Nanobody variants against a Murdochiella methyltransferase

The nanobody covers a patch of helices and an adjoining loop on methylated-DNA--[protein]-cysteine S-methyltransferase from Murdochiella. This surface mixes aromatic and aliphatic side chains with acidic and other polar groups. Every structure and outcome here is computed, so effects on binding are plausible estimates rather than measurements.

Target sequence: MKTNQRDSISAYTIIERFYPSPLGLLRMTFDENALLGLSFDEPFPDALPTDNLISSGHSMEEHFSEKCSLSPKSSLYDMVRSQPEPPMFQETKRWLDLYFSGQQPDFIPSFRVTSTPFRHLVYDILLNIPYGQTKTYGDIAHELAKFLHRPTMSAQAVGNAVAHNPILLLIPCHRVVGAKGALTGYAGGLKRKARLLAWERRWKER

Starting nanobody sequence: EVQLVESGGGVVQPGGSLRLSCVASRIDFLIPLMAWYRQTPGNQRDWLATINVLGDTNYADSVKGRFTVSRDNAKNTVYLQMNSLRPEDTALYYCRDTLRGYWGQGTLVTVSS

Structure prediction before any mutation:
Amino acid sequence: MKTNQRDSISAYTIIERFYPSPLGLLRMTFDENALLGLSFDEPFPDALPTDNLISSGHSMEEHFSEKCSLSPKSSLYDMVRSQPEPPMFQETKRWLDLYFSGQQPDFIPSFRVTSTPFRHLVYDILLNIPYGQTKTYGDIAHELAKFLHRPTMSAQAVGNAVAHNPILLLIPCHRVVGAKGALTGYAGGLKRKARLLAWERRWKER
Amino acid sequence: EVQLVESGGGVVQPGGSLRLSCVASRIDFLIPLMAWYRQTPGNQRDWLATINVLGDTNYADSVKGRFTVSRDNAKNTVYLQMNSLRPEDTALYYCRDTLRGYWGQGTLVTVSS
Repeated sequence: MKTNQRDSISAYTIIERFYPSPLGLLRMTFDENALLGLSFDEPFPDALPTDNLISSGHSMEEHFSEKCSLSPKSSLYDMVRSQPEPPMFQETKRWLDLYFSGQQPDFIPSFRVTSTPFRHLVYDILLNIPYGQTKTYGDIAHELAKFLHRPTMSAQAVGNAVAHNPILLLIPCHRVVGAKGALTGYAGGLKRKARLLAWERRWKER
Repeated sequence: EVQLVESGGGVVQPGGSLRLSCVASRIDFLIPLMAWYRQTPGNQRDWLATINVLGDTNYADSVKGRFTVSRDNAKNTVYLQMNSLRPEDTALYYCRDTLRGYWGQGTLVTVSS
């Protein structure tokens, strides 16, 4: 009987790790070859530190980690940090450290997205939206229509693909906006989207 | 299933140029996002450049201005033009289907006098 698909599929080990970020806890999933997922694990907290903590010149990551729901002081957190990290976690962590320090990282972690051909085309366009810049759902739909030799393409279909992005930040769906810059949706919540866009604009202008 | 084959590596003197090719086969569609990487012994693979299906490109700071990525969609081929080569550019060069995670076997570039 060839119905035991779990044994074939379970030959790959899925590893889950967490990264405390200035915008909340990030959940990362990996297999032995690639990053598979990156998402915010919890709702954006209503009571984040005020601007005075940012203007003091301290690291935003260090300060937000102290005020977020996850504390680096927990003994479980300390134990995880002291162990040798998997190579995929180290690569992604380095990318996140640089991103939240105010840089566009000068490398791309090894990742894999299992999705439809249409969604892959959308993510392809997203990956080339420059740091600190945006495109509209309509812009992307227009570009895809031209590439596919079609008269039009649904901006709603683009929006659906953007909403299903499994790897937030690296595939920068936060850089996709509605007409006149409207923040229409984001898997990590609109407050996080606004903060990410403002952050990138601030550092791009330096 | 997808097979990526790099070619065009070789030995060149400092200041010289090489053009690498990466041919994608065993598929009947264009690979949306192709990337070039390089690797020196004992180090991780370093990302160099990407080119998307529309021809948009991005470059690592270390090669910006010296390397140019391009593609020929009719041949499902991506190229890396490397100019002003330096000894530190000596490495094994790979192409990658970025979204699906496939790697080529690599082509060796040696820059030495």

Numbering runs sequentially along each chain, without an antibody scheme, and CDR1 to CDR3 are the nanobody's variable loops. Each design is made from, and compared with, the best one so far, called the working design.

1. What does p.Leu33Asn do in CDR1? The design ranks higher and becomes the working design. Binder Leu33 rests against target Asp124 and Leu127. Asparagine keeps both contacts and adds hydrogen bonds to target Asp124 and Asn128, plus a backbone hydrogen bond to Asp124, while binder Leu99 gains contact with target Leu127. An amide probably suits these polar neighbours better than a hydrocarbon does.

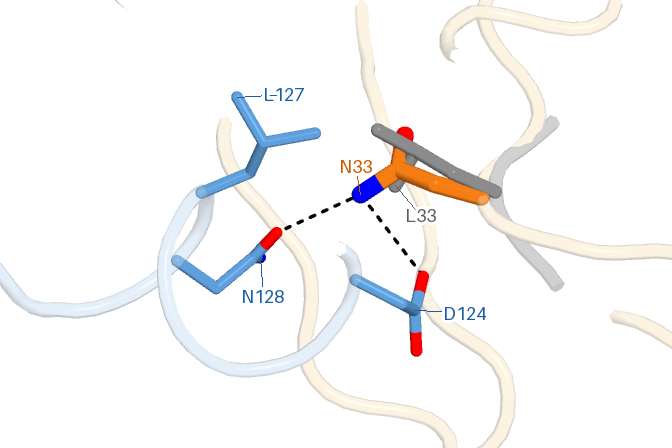
The p.Leu33Asn swap, with the old side chain in gray, the new one in orange, and target Asp124, Leu127 and Asn128 in blue. Here and below, any dashes link polar atoms that lie close in one sampled model; the discussion ignores those that don't recur across predictions.

2. How do p.Leu99Phe and p.Arg100Ser fare together in CDR3? Predicted affinity increases, and both swaps carry forward. Like the leucine, Phe99 touches target Phe111, His120, Tyr123, Asp124 and Leu127 and forms a backbone-to-backbone hydrogen bond with Val113. Arg100 lies against target His120, whereas serine only grazes the surface. The pose shifts: binder Pro32 gains target His120, Leu121 and Asp124, binder Phe29 loses target Leu121, and binder Leu54 loses target Ile125 and Glu143. This comparison alone cannot credit either swap.

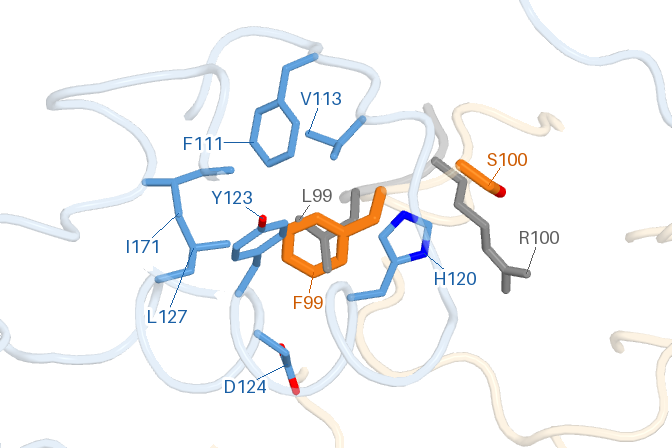
The p.Leu99Phe and p.Arg100Ser swaps among target residues including Phe111, Val113, His120 and Tyr123.

3. What happens when p.Ser100Arg returns arginine to CDR3? The result scores above the working design and replaces it. The longer side chain regains contact with target His120, and binder Asn52 meets target Asp124. This design differs from design 1 only by Phe99, which isolates phenylalanine as beneficial, perhaps because its ring better fills a site lined with aromatic residues.

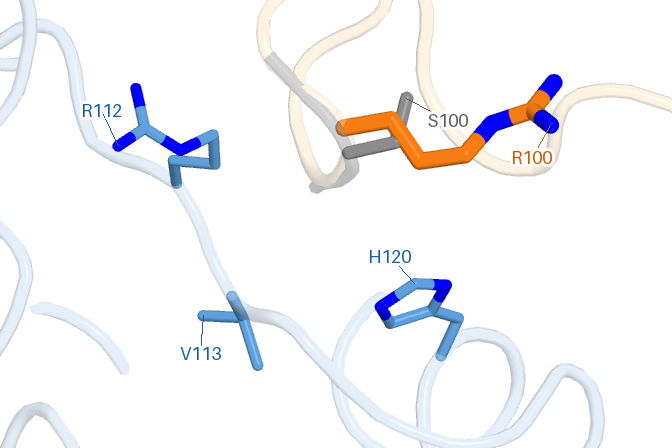
The p.Ser100Arg swap beside target Arg112, Val113 and His120.

4. Where does p.Thr98Leu, also in CDR3, place the design? It ranks lower, so threonine stays. Both side chains touch target Phe111. Binder Asn52 gains a hydrogen bond to target Asp124, but binder Tyr37 loses one to target Ser110, and binder Leu30 and Pro32 part from target Phe147 and Asp124, respectively. The larger residue may nudge the rest of the interface out of place.

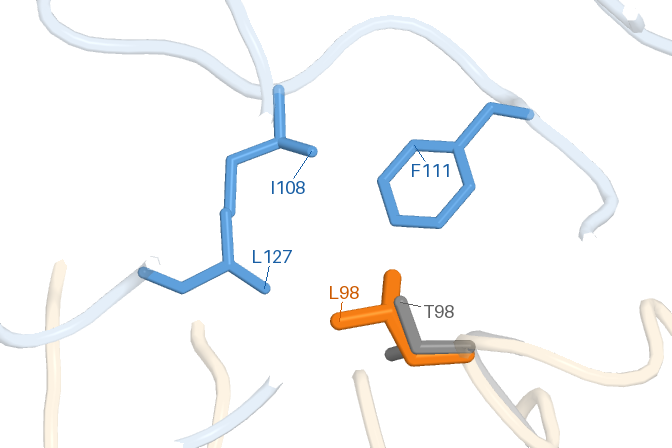
The p.Thr98Leu swap with target Ile108, Phe111 and Leu127.

5. What comes of adding one carbon in CDR2 with p.Val53Ile? Predicted affinity is about the same, and the working design keeps valine. Either residue contacts target Leu121, Asp124 and Phe147 and makes a backbone hydrogen bond to Asp124. Although binder Leu30 loses touch with target Phe147, this largely hydrophobic spot seems to accept both branched side chains.

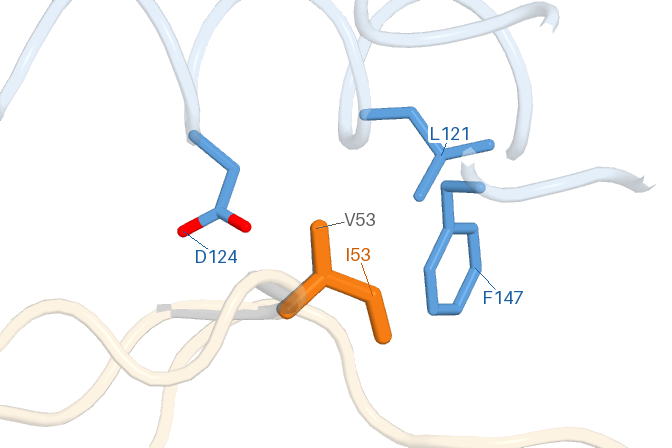
The p.Val53Ile swap near target Leu121, Asp124 and Phe147.

6. How does the design respond to p.Arg96Pro in CDR3? It ranks far lower and is set aside. Arg96 lies against target Ser110 and hydrogen-bonds to the backbone of target Phe111. The variant has no reliable predicted pose, so its contacts are unknown. Proline cannot donate that bond and also restricts the backbone, and either effect could contribute.

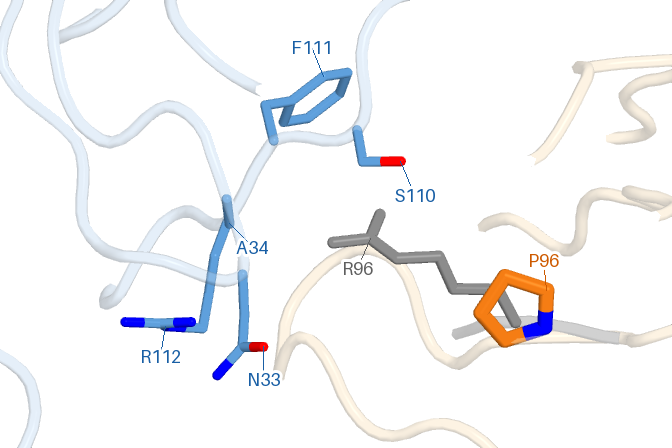
The p.Arg96Pro variant laid onto the working design's pose, with target Ser110, Phe111 and Arg112.

7. What about p.Arg96Gly at the same position? Predicted affinity decreases sharply, and arginine stays. Again the nanobody cannot be placed with confidence. Flexible glycine and rigid proline fare alike, which suggests that the shared problem is losing arginine's reach to target Ser110 and Phe111.

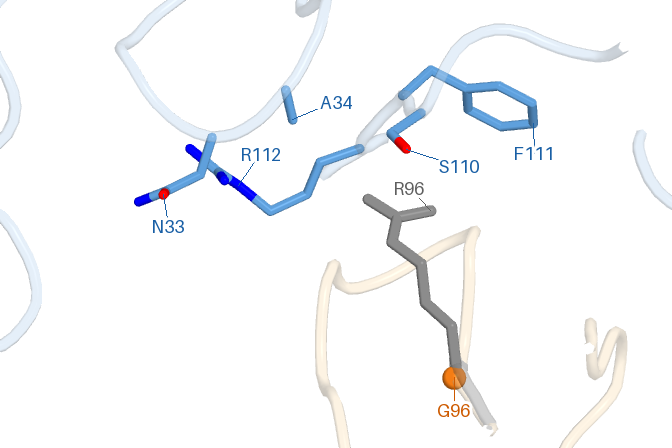
The p.Arg96Gly variant overlaid on the working design's pose, beside target Ser110, Phe111 and Arg112.

8. What does a larger ring in CDR3, p.Phe99Trp, bring? It scores below the working design and is not kept. Tryptophan retains all of phenylalanine's contacts, reaches target Ile171 and hydrogen-bonds to target Asp124, against which binder Asn33 also settles. However, binder Pro32 loses target His120, Leu121 and Asp124. The extra bulk may gain local contacts at the expense of the fit of CDR1.

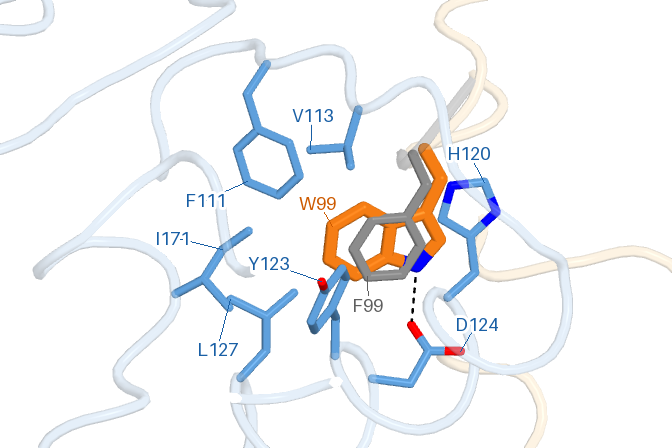
The p.Phe99Trp swap among target residues including Phe111, His120, Tyr123, Asp124 and Ile171.

9. How does p.Phe29Met in CDR1 compare? It ranks about level with the working design, which retains phenylalanine. Both side chains lean on target Pro117, so this nonpolar contact apparently does not require an aromatic ring.

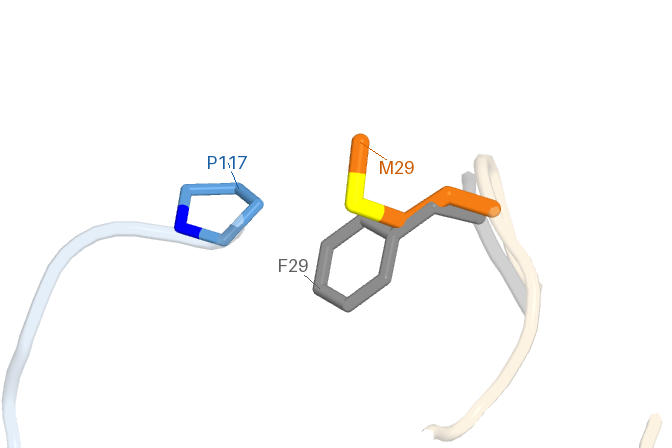
The p.Phe29Met swap next to target Pro117.

10. What follows from p.Thr98Tyr in CDR3? The design ranks far lower, and Thr98 remains. Tyrosine keeps the contact with target Phe111 and extends to target Ile108. Binder Asn33 gains packing against target Asp124 while binder Val53 loses it, and binder Arg100 adds a backbone hydrogen bond to target Arg6. These contacts do not explain so large a drop, though the leucine and tyrosine results together suggest limited room here.

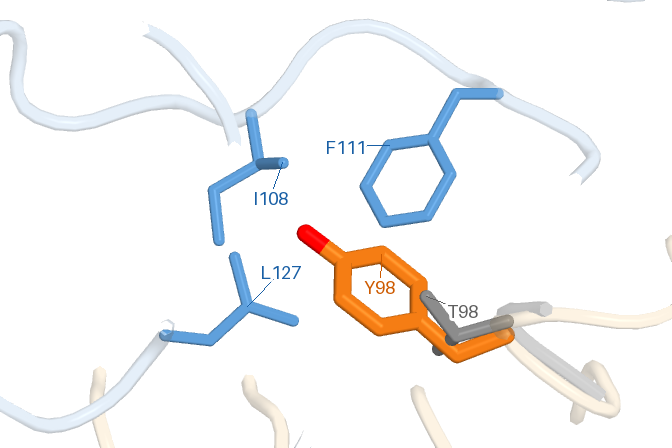
The p.Thr98Tyr swap beside target Ile108, Phe111 and Leu127.

11. What is the effect of pairing p.Leu30Phe with p.Pro32Ala in CDR1? Predicted affinity decreases greatly, and neither swap carries forward. Binder position 30 trades target Phe147 for Leu121. Where proline touches target His120, Leu121 and Asp124, alanine reaches only Asp124. Reduced packing or a looser loop could be responsible, but the effects of the two swaps cannot be separated.

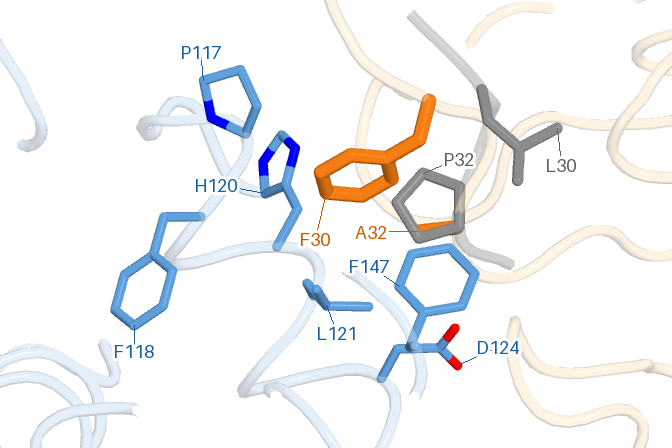
The p.Leu30Phe and p.Pro32Ala swaps with target residues including His120, Leu121, Asp124 and Phe147.

12. How does p.Pro32Arg in CDR1 fare alongside p.Asn58Thr in CDR2? The pair scores far below the working design and is dropped. Before the swaps, Pro32 sits against a target helix and Asn58 hydrogen-bonds to target Asn128; afterwards, no dependable pose emerges. Arginine might crowd the helix, or threonine might fall short of the bond, but neither swap is tested alone.

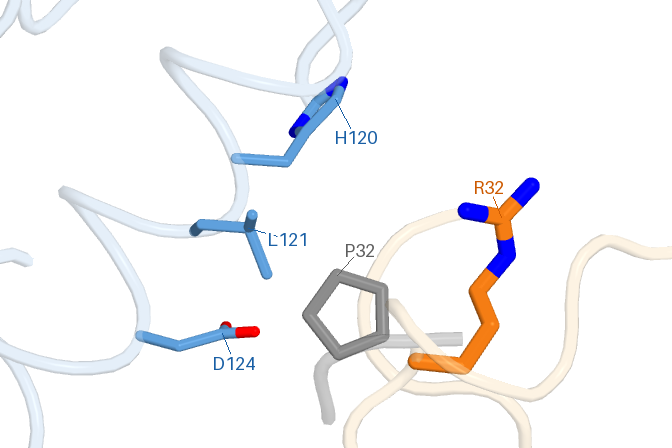
The p.Pro32Arg swap near target His120, Leu121 and Asp124.

13. What does p.Gly101Pro do in CDR3? The design ranks far lower, so glycine stays. Gly101 only brushes target Arg112, and the variant's placement is too uncertain to read contacts from. Glycine allows backbone angles that proline forbids, so the cost plausibly comes from a change in loop shape.

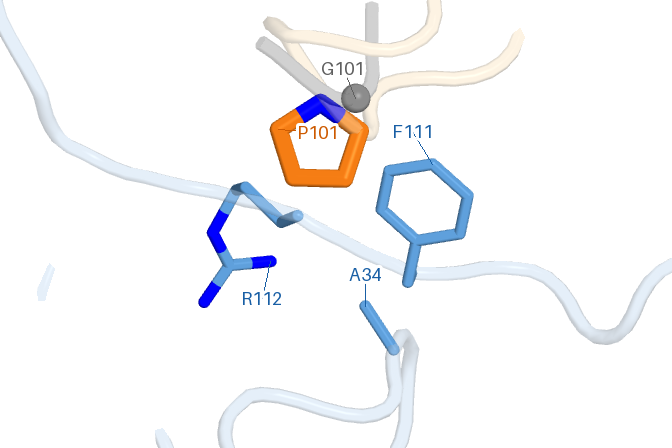
The p.Gly101Pro variant laid onto the working design's pose, with target Ala34, Phe111 and Arg112.

14. What happens when p.Asn52Lys puts a positive charge in CDR2? Predicted affinity decreases steeply, leaving the working design unchanged. Asn52 sits against target Asp124, so a salt bridge might seem within reach, yet the lysine variant yields no trustworthy pose. Its long side chain may not fit where the compact amide does.

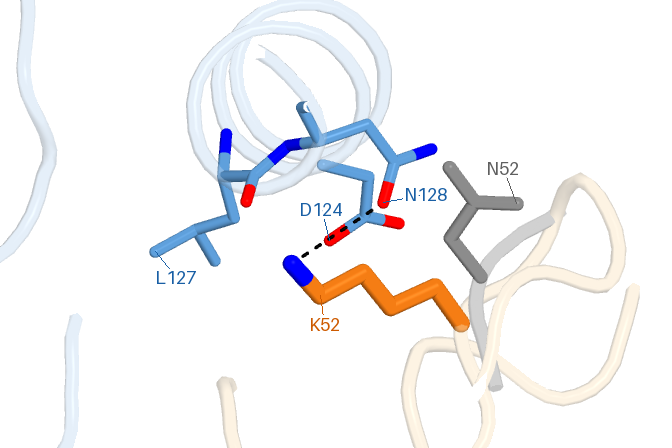
The p.Asn52Lys swap beside target Asp124, Leu127 and Asn128.

15. Where does p.Arg96Gln in CDR3 land? It scores far below the working design and is not adopted. Glutamine only skims target Ser110 and Phe111, without arginine's hydrogen bond to the Phe111 backbone. Taken with proline and glycine, this suggests that the position needs arginine's length or charged tip, and that polarity alone is insufficient.

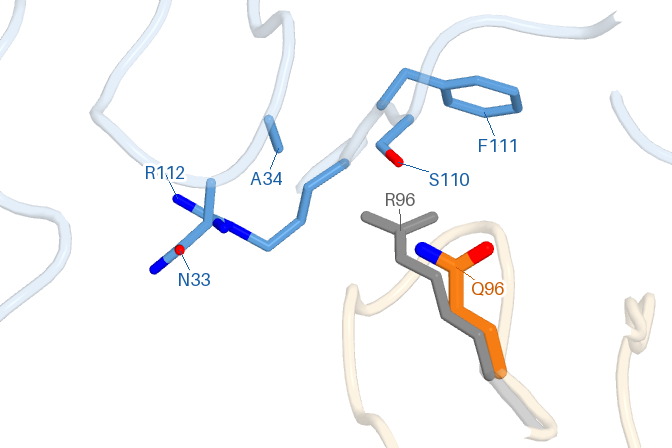
The p.Arg96Gln swap with target residues including Ser110, Phe111 and Arg112.

16. How does p.Asn33Ser in CDR1 turn out? It ranks lower, and asparagine is retained. In the working design, binder Asn33 hydrogen-bonds to target Asp124. Serine hardly reaches that residue, and binder Val53 also loses its packing against it. Since leucine and serine both trail asparagine, the site appears to prefer a hydrogen-bond donor of sufficient length.

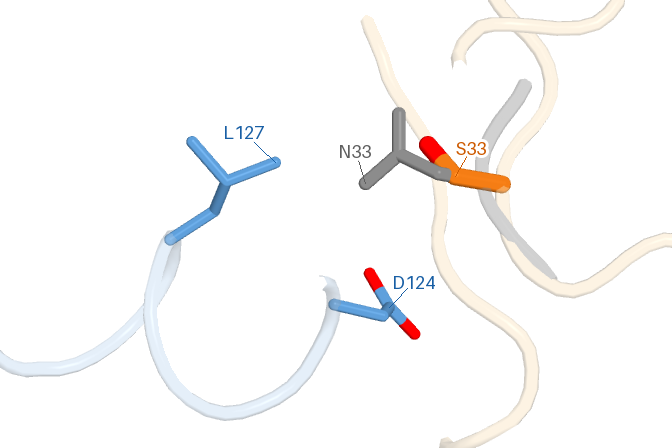
The p.Asn33Ser swap near target Asp124 and Leu127.

The best overall is design 3, which carries p.Leu33Asn and p.Leu99Phe, with Arg100 as at the start. It ranks far higher than the starting nanobody, and its interface is predicted with confidence.

Final nanobody sequence: EVQLVESGGGVVQPGGSLRLSCVASRIDFLIPNMAWYRQTPGNQRDWLATINVLGDTNYADSVKGRFTVSRDNAKNTVYLQMNSLRPEDTALYYCRDTFRGYWGQGTLVTVSS

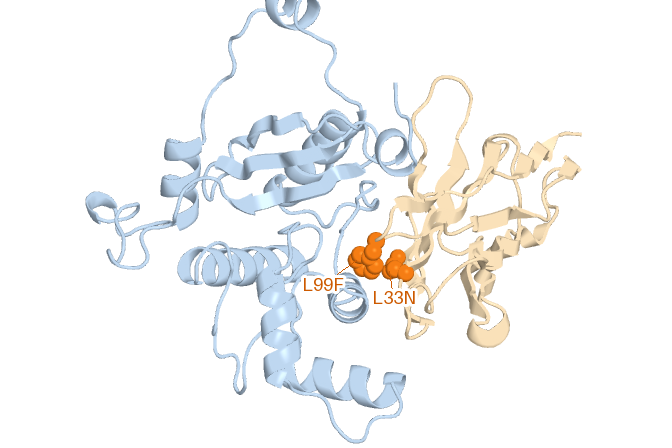
The whole final complex, with the target in pale blue, the binder in pale orange, and side chains that differ from the start as orange spheres.

For this target, the predictions favor three main binder residues: Asn33 to hydrogen-bond with target Asp124, Arg96 to reach the backbone of target Phe111, and Phe99 to sit among target Phe111, His120 and Tyr123. Around them, they favor a compact Asn52, a small Thr98, a flexible Gly101, and Arg100 against target His120. Binder Pro32 and Asn58 look worth keeping, though they are changed only in paired swaps. There is latitude for valine or isoleucine at binder position 53 and for phenylalanine or methionine at 29.

The predictions argue against shortening the binder's side chain at 33 or 96, adding bulk at 98, going as large as tryptophan at 99, or placing lysine at 52 or proline at 101. Extra contacts alone do not ensure higher predicted affinity on this surface, which seems to reward side chains that fit without displacing their neighbours.